# Side-chain requirements of a nanobody directed at a PadR-family regulator

The target is a protein containing the N-terminal domain of the PadR family of transcription regulators. The site considered here combines helices, strands and loops, and is rich in aromatic and basic side chains.

Target sequence: MPDKDIVQNYVTELKRGNLVLAVLGSLNTPHYGYALLQTLQEKGMDIEANTLYPLLRRLEKQELLVSDWDTTESRPRKYYTISKTGKAVRTKLFEEWKEMQKSLIGIYSEG

Starting nanobody sequence: QVQLQESGGGLVQPGGSLRLSCAASGFTEDFDAMYWVRQAPEKGLEWVSTIFFDKNKRYYKDSVKGRFTVSRDNAKNTLYLQMNSLKPEDAAQYYCATDSAADDDFYYRGQGTQVTVSS

The predicted pose of the binder on its target:
């Protein structure tokens, strides 16, 4: 049996390669950052705050996400939503992801 | 990447005042806001105040309105919390934090400074 730590390390790495798609796919509706972290963890993405929060800020800086502040309660809370540009990028990335899956399956079929 | 250093805590009597400072170093250019949060012993983090950089708009927890004032010196990258009319329930470790993707974990925060209020 393979060492559980080795397998888990590579599973984590595999999931990290898909984080941008997972984030862009989750933000059709507004999310606070903590709510998004919880949602991705519940869906098995094994993501921590120290990975997700810098990614959210980077995607916002690249204008793939927009953020705004909800000030309707006493405490202001920042939320994120996918931008129009982000939707276009997500569509292209998902197409590339599907082609990558076909390539990988092809490697396994020939190997 | 950003480092936050709180200072200015101490022991005061009820009704006294303290001014907390938070020195930000490293990369601070992308933040929209900074927060003051506090933690009493065996309690969770409690939001105290927010200041937005762009419009200087300030928000406070209801229990501190009129007593606490948050401010910022942009030239020195320093955040301040002026605390007046201090009460025993204000005693806590006080942290400054930058804006976060999650408002309930205040992920980017300093080490804190202790405020003790006792007769």
């Amino acid at each position: 049996m393979p060492d559980k730590d080795i397998v888990q390390n590579y599973v984590t790495e595999l999931k990290r390669g898909n984080l941008v798609l997972a984030v862009l796919g989750s933000l059709n509706t507004p999310h606070y950052g903590y709510a998004l972290l919880q949602t991705l963890q519940e869906k098995g993405m094994d993501i921590e705050a120290n990975t997700l929060y810098p990614l959210l800020r980077r995607l916002e800086k690249q204008e793939l996400l927009v953020s705004d502040w909800d000030t309707t309660e006493s405490r202001p809370r920042k939320y994120y939503t996918i931008s129009k540009t982000g939707k276009a990028v997500r569509t292209k990335l998902f197409e590339e992801w599907k082609e990558m899956q076909k390539s990988l399956i092809g490697i396994y079929s020939e190997g | 990447q950003v480092q936050l250093q709180e200072s200015g805590g101490g022991l005061v009597q009820p009704g006294g005042s303290l001014r907390l400072s938070c020195a930000a170093s490293g990369f601070t250019e992308d933040f929209d806001a900074m927060y003051w949060v506090r933690q009493a012993p065996e309690k969770g983090l409690e939001w105290v105040s927010t200041i937005f950089f762009d419009k200087n708009k300030r928000y406070y927890k209801d229990s501190v309105k009129g007593r606490f004032t948050v401010s910022r010196d942009n030239a020195k990258n320093t955040l301040y919390l002026q605390m007046n009319s201090l009460k025993p329930e204000d005693a806590a470790q006080y942290y400054c934090a930058t804006d976060s993707a999650a408002d309930d974990d205040f992920y980017y925060r300093g080490q804190g400074t202790q405020v003790t209020v006792s007769s």

All structures and outcomes described here are computed, and none has been confirmed by experiment. Each candidate is compared with its parent, the best design up to that point. Residues are numbered sequentially along each chain, not by an antibody scheme, and CDR1 to CDR3 are the nanobody's recognition loops.

## 1. Asp32Glu and Ala102Gly

Our model suggests that Asp32Glu with Ala102Gly has little effect on recognition of the target, and the starting design remains the parent. In CDR1, Glu32 keeps the salt bridge to target Lys78 and adds a hydrogen bond to target Trp69. In CDR3, glycine gives up alanine's packing against target Tyr53, so gains and losses may cancel.

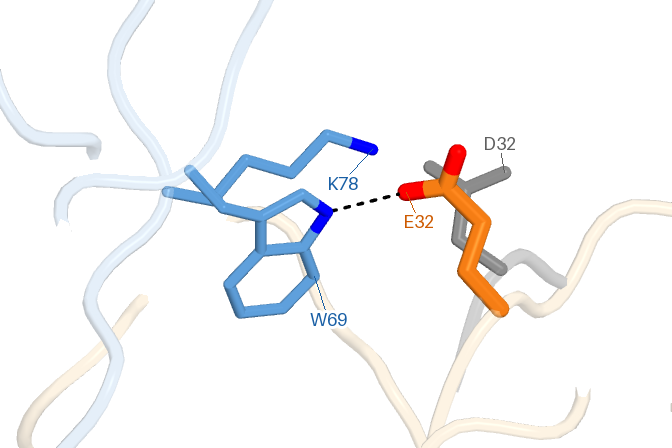
Asp32Glu beside target Trp69 and Lys78, with the old side chain gray, the new one orange and target residues blue. Each close-up shows one of several predicted models, with close polar atoms joined by dashes; the discussion ignores those that don't recur across predictions.

## 2. Thr50Val and Phe52Leu

Predicted affinity after Thr50Val and Phe52Leu, both in CDR2, stands below that of the parent. Valine still rests against target Pro76, but whereas Phe52 spans target Trp69 and Pro76, leucine reaches only the tryptophan. The pose shifts, and binder Ala101 and Ala102 lose contact with target Tyr53. The original pair may therefore help position CDR3, and it is retained.

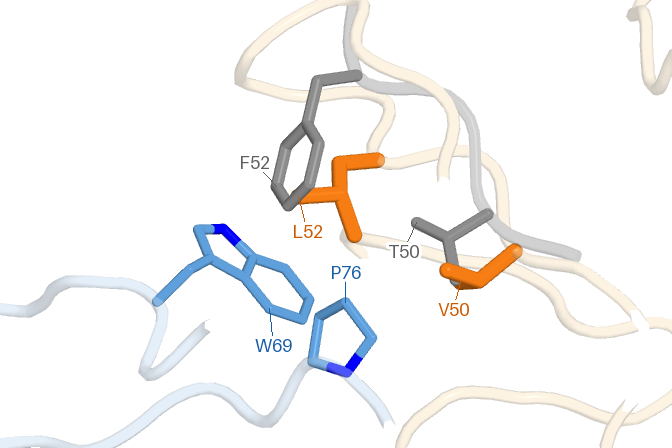
Phe52Leu and Thr50Val with target Trp69 and Pro76.

## 3. Phe52Trp and Ala102Val

Phe52Trp with Ala102Val is predicted to reduce affinity sharply relative to the parent. The candidate cannot be placed reliably, so its contacts are unknown. Both edits enlarge side chains that already lie against the target, the first at Trp69 and Pro76 and the second at Tyr53, making crowding a plausible cause.

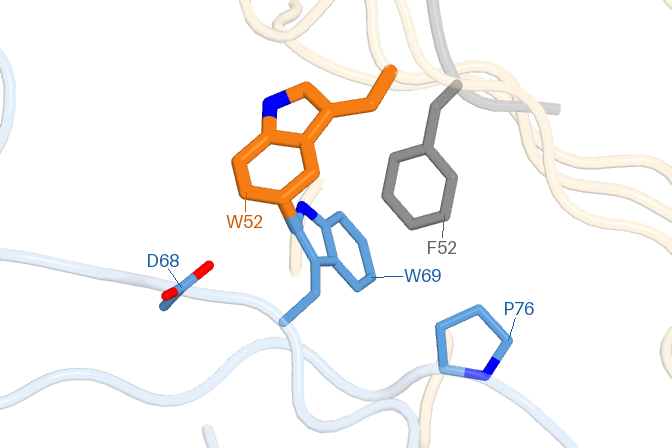
Phe52Trp with target Asp68, Trp69 and Pro76.

## 4. Asp104Glu and Asp105Pro

Our model suggests that Asp104Glu with Asp105Pro hinders recognition. In the parent, these CDR3 aspartates respectively contact target Tyr34 and hydrogen-bond to target Tyr53. Proline cannot make that side-chain bond and may distort the loop, although the new pose is too uncertain to show this.

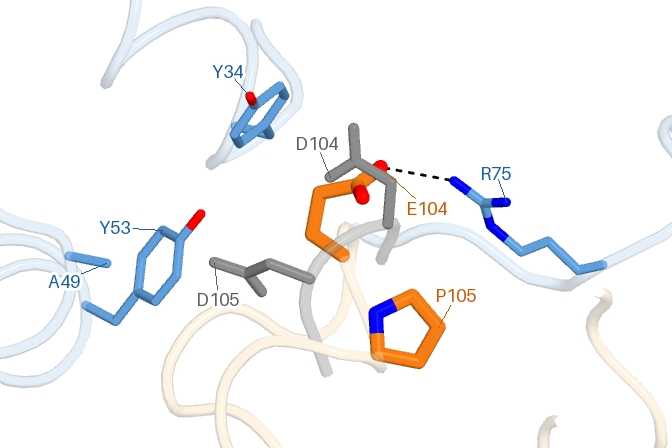
Asp104Glu and Asp105Pro with target Tyr34, Ala49, Tyr53 and Arg75.

## 5. Phe52Tyr and Ala102Asp

After Phe52Tyr and Ala102Asp, computed affinity stands far below the parent's, and no dependable pose emerges. The edits bring a hydroxyl toward target Trp69 and Pro76 and a charge toward target Tyr53. Either group could be costly to bury where a nonpolar side chain previously sits.

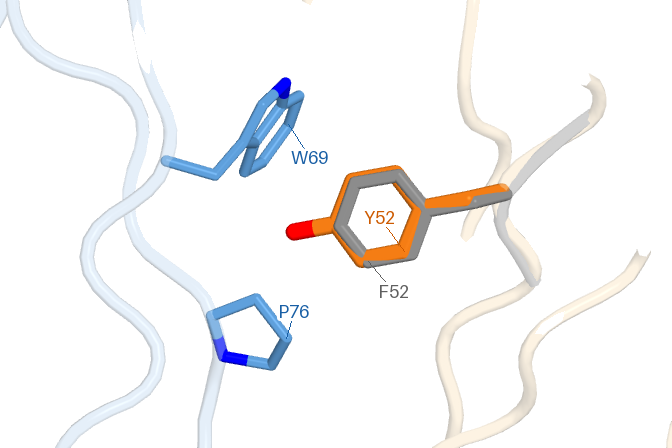
Phe52Tyr, overlaid on the parent's pose, with target Trp69 and Pro76.

## 6. Asp32His and Thr50Tyr

Asp32His with Thr50Tyr is expected to reduce affinity greatly. Histidine removes the negative charge paired with target Lys78, while tyrosine places a large ring where threonine meets target Pro76. Without a trustworthy structure, these possible causes cannot be separated.

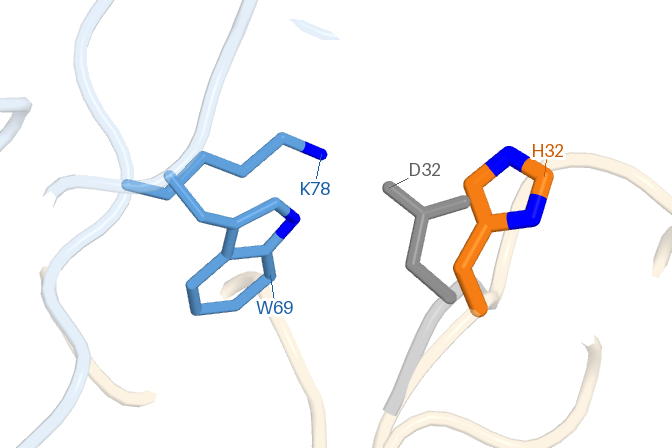
Asp32His, overlaid on the parent's pose, with target Trp69 and Lys78.

## 7. Asp32Phe and Asp103Glu

The model suggests that Asp32Phe with Asp103Glu severely hinders recognition. The binding geometry is unresolved. Phenylalanine may fit poorly in aspartate's place beside target Trp69 and Lys78, or the longer acid may disturb CDR3 where it meets target Arg75 and Arg77.

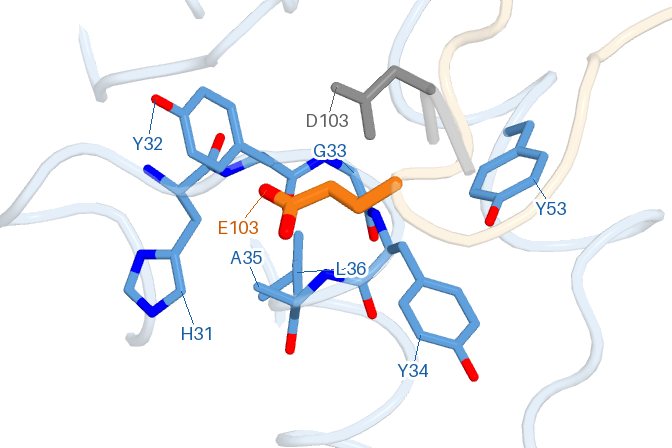
Asp103Glu, overlaid on the parent's pose, with target His31 through Leu36 and Tyr53.

## 8. Asp30Gln and Tyr35Arg

Predicted affinity after the CDR1 edits Asp30Gln and Tyr35Arg is about level with that of the parent, which stays in place. Binder residue 30 hydrogen-bonds to target Arg57 through its backbone, and glutamine preserves this. Arg35 loses tyrosine's contact with target Trp69, which appears dispensable here, though rearranged CDR3 hydrogen bonds may compensate.

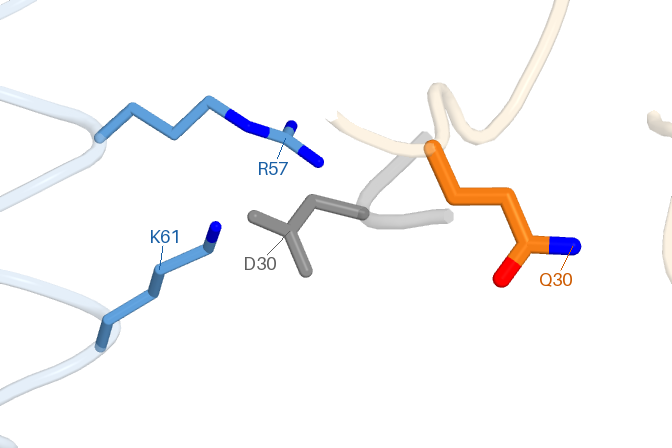
Asp30Gln with target Arg57 and Lys61.

## 9. Asp104Gly and Tyr107His

Asp104Gly with Tyr107His is predicted to reduce affinity compared with the parent. Gly104 exchanges packing against target Tyr34 for a backbone hydrogen bond to target Arg75. Tyr107 covers target Ala49, Asn50 and Tyr53, whereas histidine touches the alanine and hydrogen-bonds to the asparagine but misses the tyrosine. Binder Ala102 and Tyr108 also leave that ring, and its reduced coverage may explain the decline.

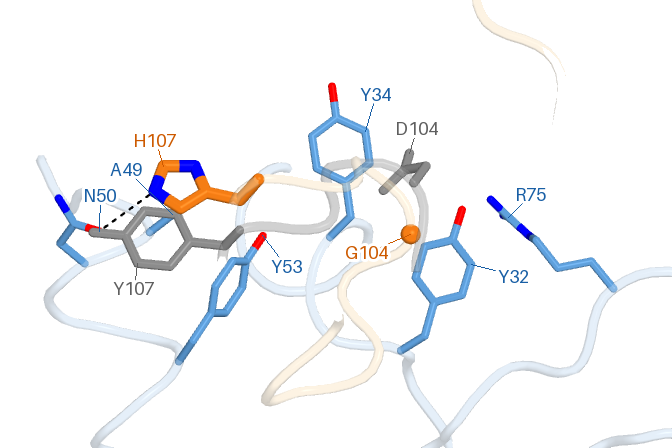
Tyr107His and Asp104Gly with target Tyr32, Tyr34, Ala49, Asn50, Tyr53 and Arg75.

## 10. Asp32Phe and Ala33Tyr

Our model suggests that Asp32Phe with Ala33Tyr strongly impairs recognition, and it yields no reliable placement. Two rings replace small residues lying against target Trp69, and the acid paired with target Lys78 disappears. Every candidate with a ring at binder position 32 has fared badly, although always alongside another edit.

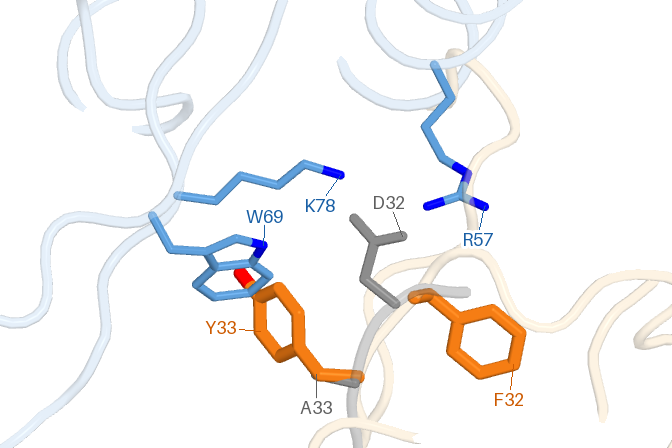
Asp32Phe and Ala33Tyr, overlaid on the parent's pose, with target Arg57, Trp69 and Lys78.

## 11. Phe27Glu and Tyr108Trp

Modelled affinity after Phe27Glu and Tyr108Trp stands roughly level with the parent's, and neither edit is kept. Binder residue 27 makes no persistent target contact in either form. Trp108 extends tyrosine's packing from target Tyr53 to Pro54 and Arg57, so there seems to be room for a larger ring, without evident net benefit.

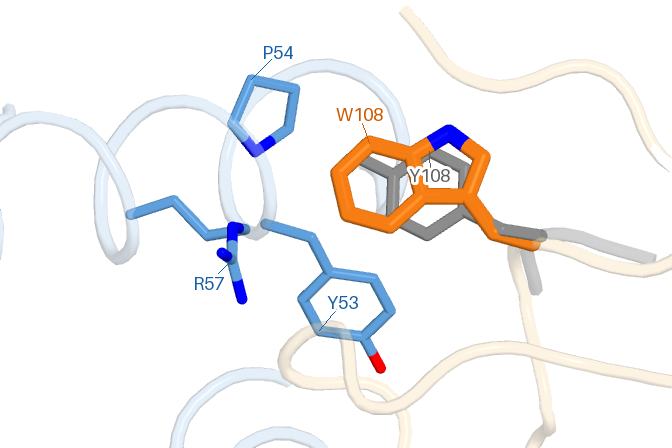
Tyr108Trp with target Tyr53, Pro54 and Arg57.

## 12. Asp32Asn and Tyr35Arg

Asp32Asn with Tyr35Arg is predicted to leave affinity about the same, so the parent is unchanged. Both positions lose contact with target Trp69, and residue 32 loses its salt bridge to target Lys78. The contacts do not explain this tolerance, but it suggests that lost charge alone does not account for the results with rings at position 32.

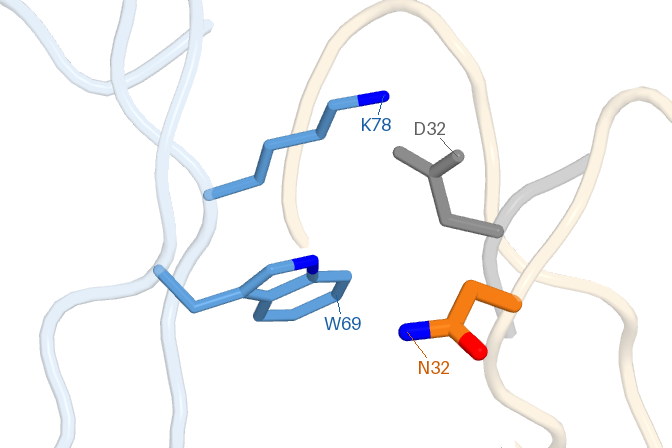
Asp32Asn with target Trp69 and Lys78.

## 13. Asp30Tyr and Phe106Thr

According to the model, Asp30Tyr with Phe106Thr greatly hinders recognition, and the pose becomes uncertain. Threonine removes the ring lying against target Arg75, while tyrosine might disturb the backbone bond to target Arg57. Candidates 8 and 12 lose that Arg75 contact without penalty, so its loss is unlikely to be the whole explanation.

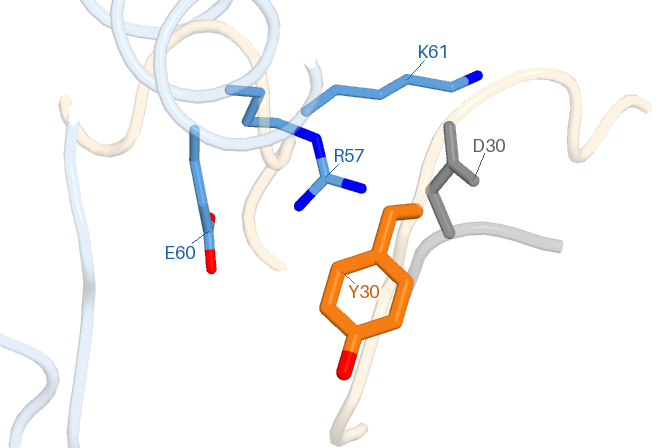
Asp30Tyr, overlaid on the parent's pose, with target Arg57, Glu60 and Lys61.

## 14. Asp103Gly and Asp104Gly

Expected affinity after Asp103Gly and Asp104Gly is close to that of the parent, which is retained. The aspartates' packing against target Arg77 and Tyr34 gives way to backbone hydrogen bonds with target Lys78 and Arg75, and binder Asp105 forms a salt bridge with target Arg77. The more flexible loop apparently finds a comparable arrangement.

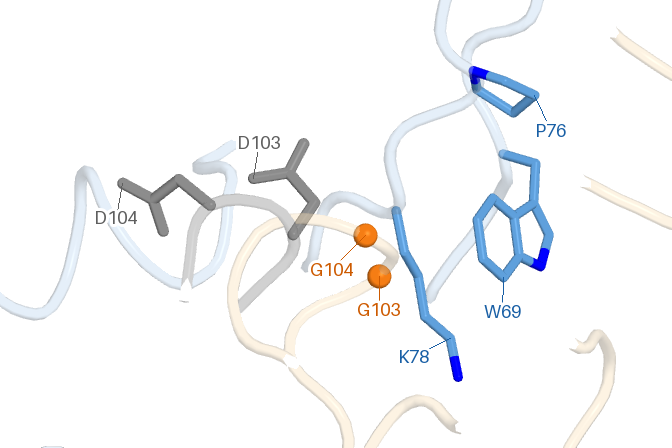
Asp103Gly and Asp104Gly, with the parent overlaid on the new pose, near target Trp69, Pro76 and Lys78.

## 15. Phe27Trp and Thr28Asp

Phe27Trp with Thr28Asp is predicted to enhance affinity, and this candidate becomes the parent. Neither original CDR1 residue steadily engages the target, nor does Trp27, but Asp28 forms a salt bridge with target Arg57. An acid plausibly suits this basic helix surface, although the tryptophan could also contribute by shaping the loop.

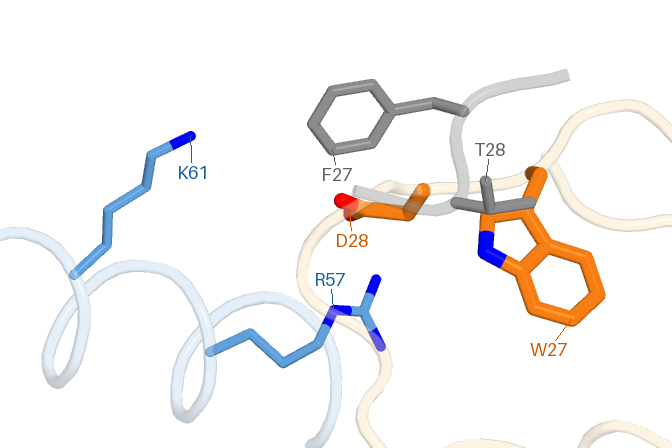
Thr28Asp and Phe27Trp with target Arg57 and Lys61.

## 16. Ala33Ile and Met34Trp

Our model suggests that Ala33Ile with Met34Trp greatly enhances recognition over the new parent, and both edits are kept. Ala33 only grazes target Trp69 in that parent, whereas the larger, hydrophobic isoleucine packs against it. Residue 34 makes no lasting target contact before or after, so any effect is probably indirect. The Asp28 salt bridge is lost, but binder Ser100 gains a hydrogen bond to target Lys78, and binder Asp103 and Asp104 gain contacts with target Tyr32 and Arg77, respectively. Together the edits may seat both loops better.

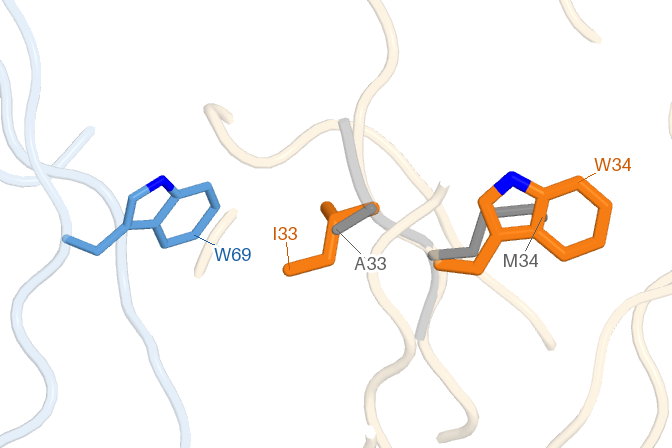
Ala33Ile and Met34Trp with target Trp69.

## The resulting design and the target's preferences

Candidate 16 is the best design overall. It carries Phe27Trp, Thr28Asp, Ala33Ile and Met34Trp, has a confidently modelled interface, and is predicted to bind far better than the starting nanobody.

Final sequence: QVQLQESGGGLVQPGGSLRLSCAASGWDEDFDIWYWVRQAPEKGLEWVSTIFFDKNKRYYKDSVKGRFTVSRDNAKNTLYLQMNSLKPEDAAQYYCATDSAADDDFYYRGQGTQVTVSS

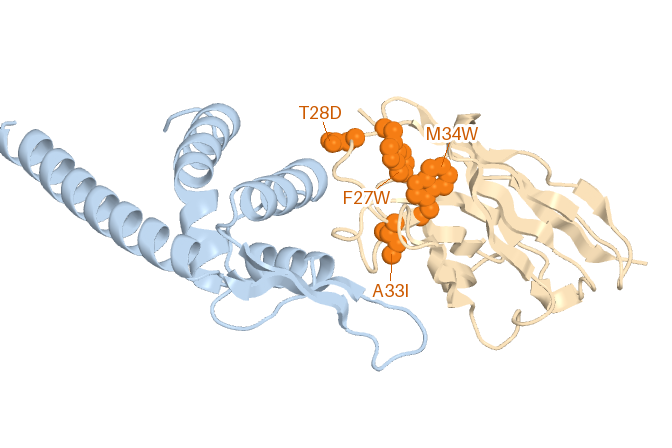
The final complex, with the target pale blue, the binder pale orange and side chains that differ from the start as orange spheres.

The predictions favor hydrophobic coverage of two patches. Target Trp69 and Pro76 are covered by an aliphatic side chain, binder Ile33 (introduced together with Trp34), and by the rings of binder Phe52 and Tyr59, with framework Trp47 against the adjoining target loop. Target Tyr53 is surrounded by small residues at binder positions 101 and 102 and aromatic ones at 107 and 108.

Around these patches, the favored design sets acids against the target's bases: binder Glu29, Asp32, Asp99, Asp103 and Asp104 pair with target Lys61, Lys78, Arg57, Arg77 and Arg75, respectively. Not every charge appears essential, since the starting design tolerates asparagine at 32 and glycines at 103 and 104.

Because all edits come in pairs, the cautions are provisional. The predictions disfavor candidates that replace binder Phe52, put rings at 30, 32 or 50, or enlarge Ala102, as well as those carrying Tyr33, Pro105, Thr106 or His107.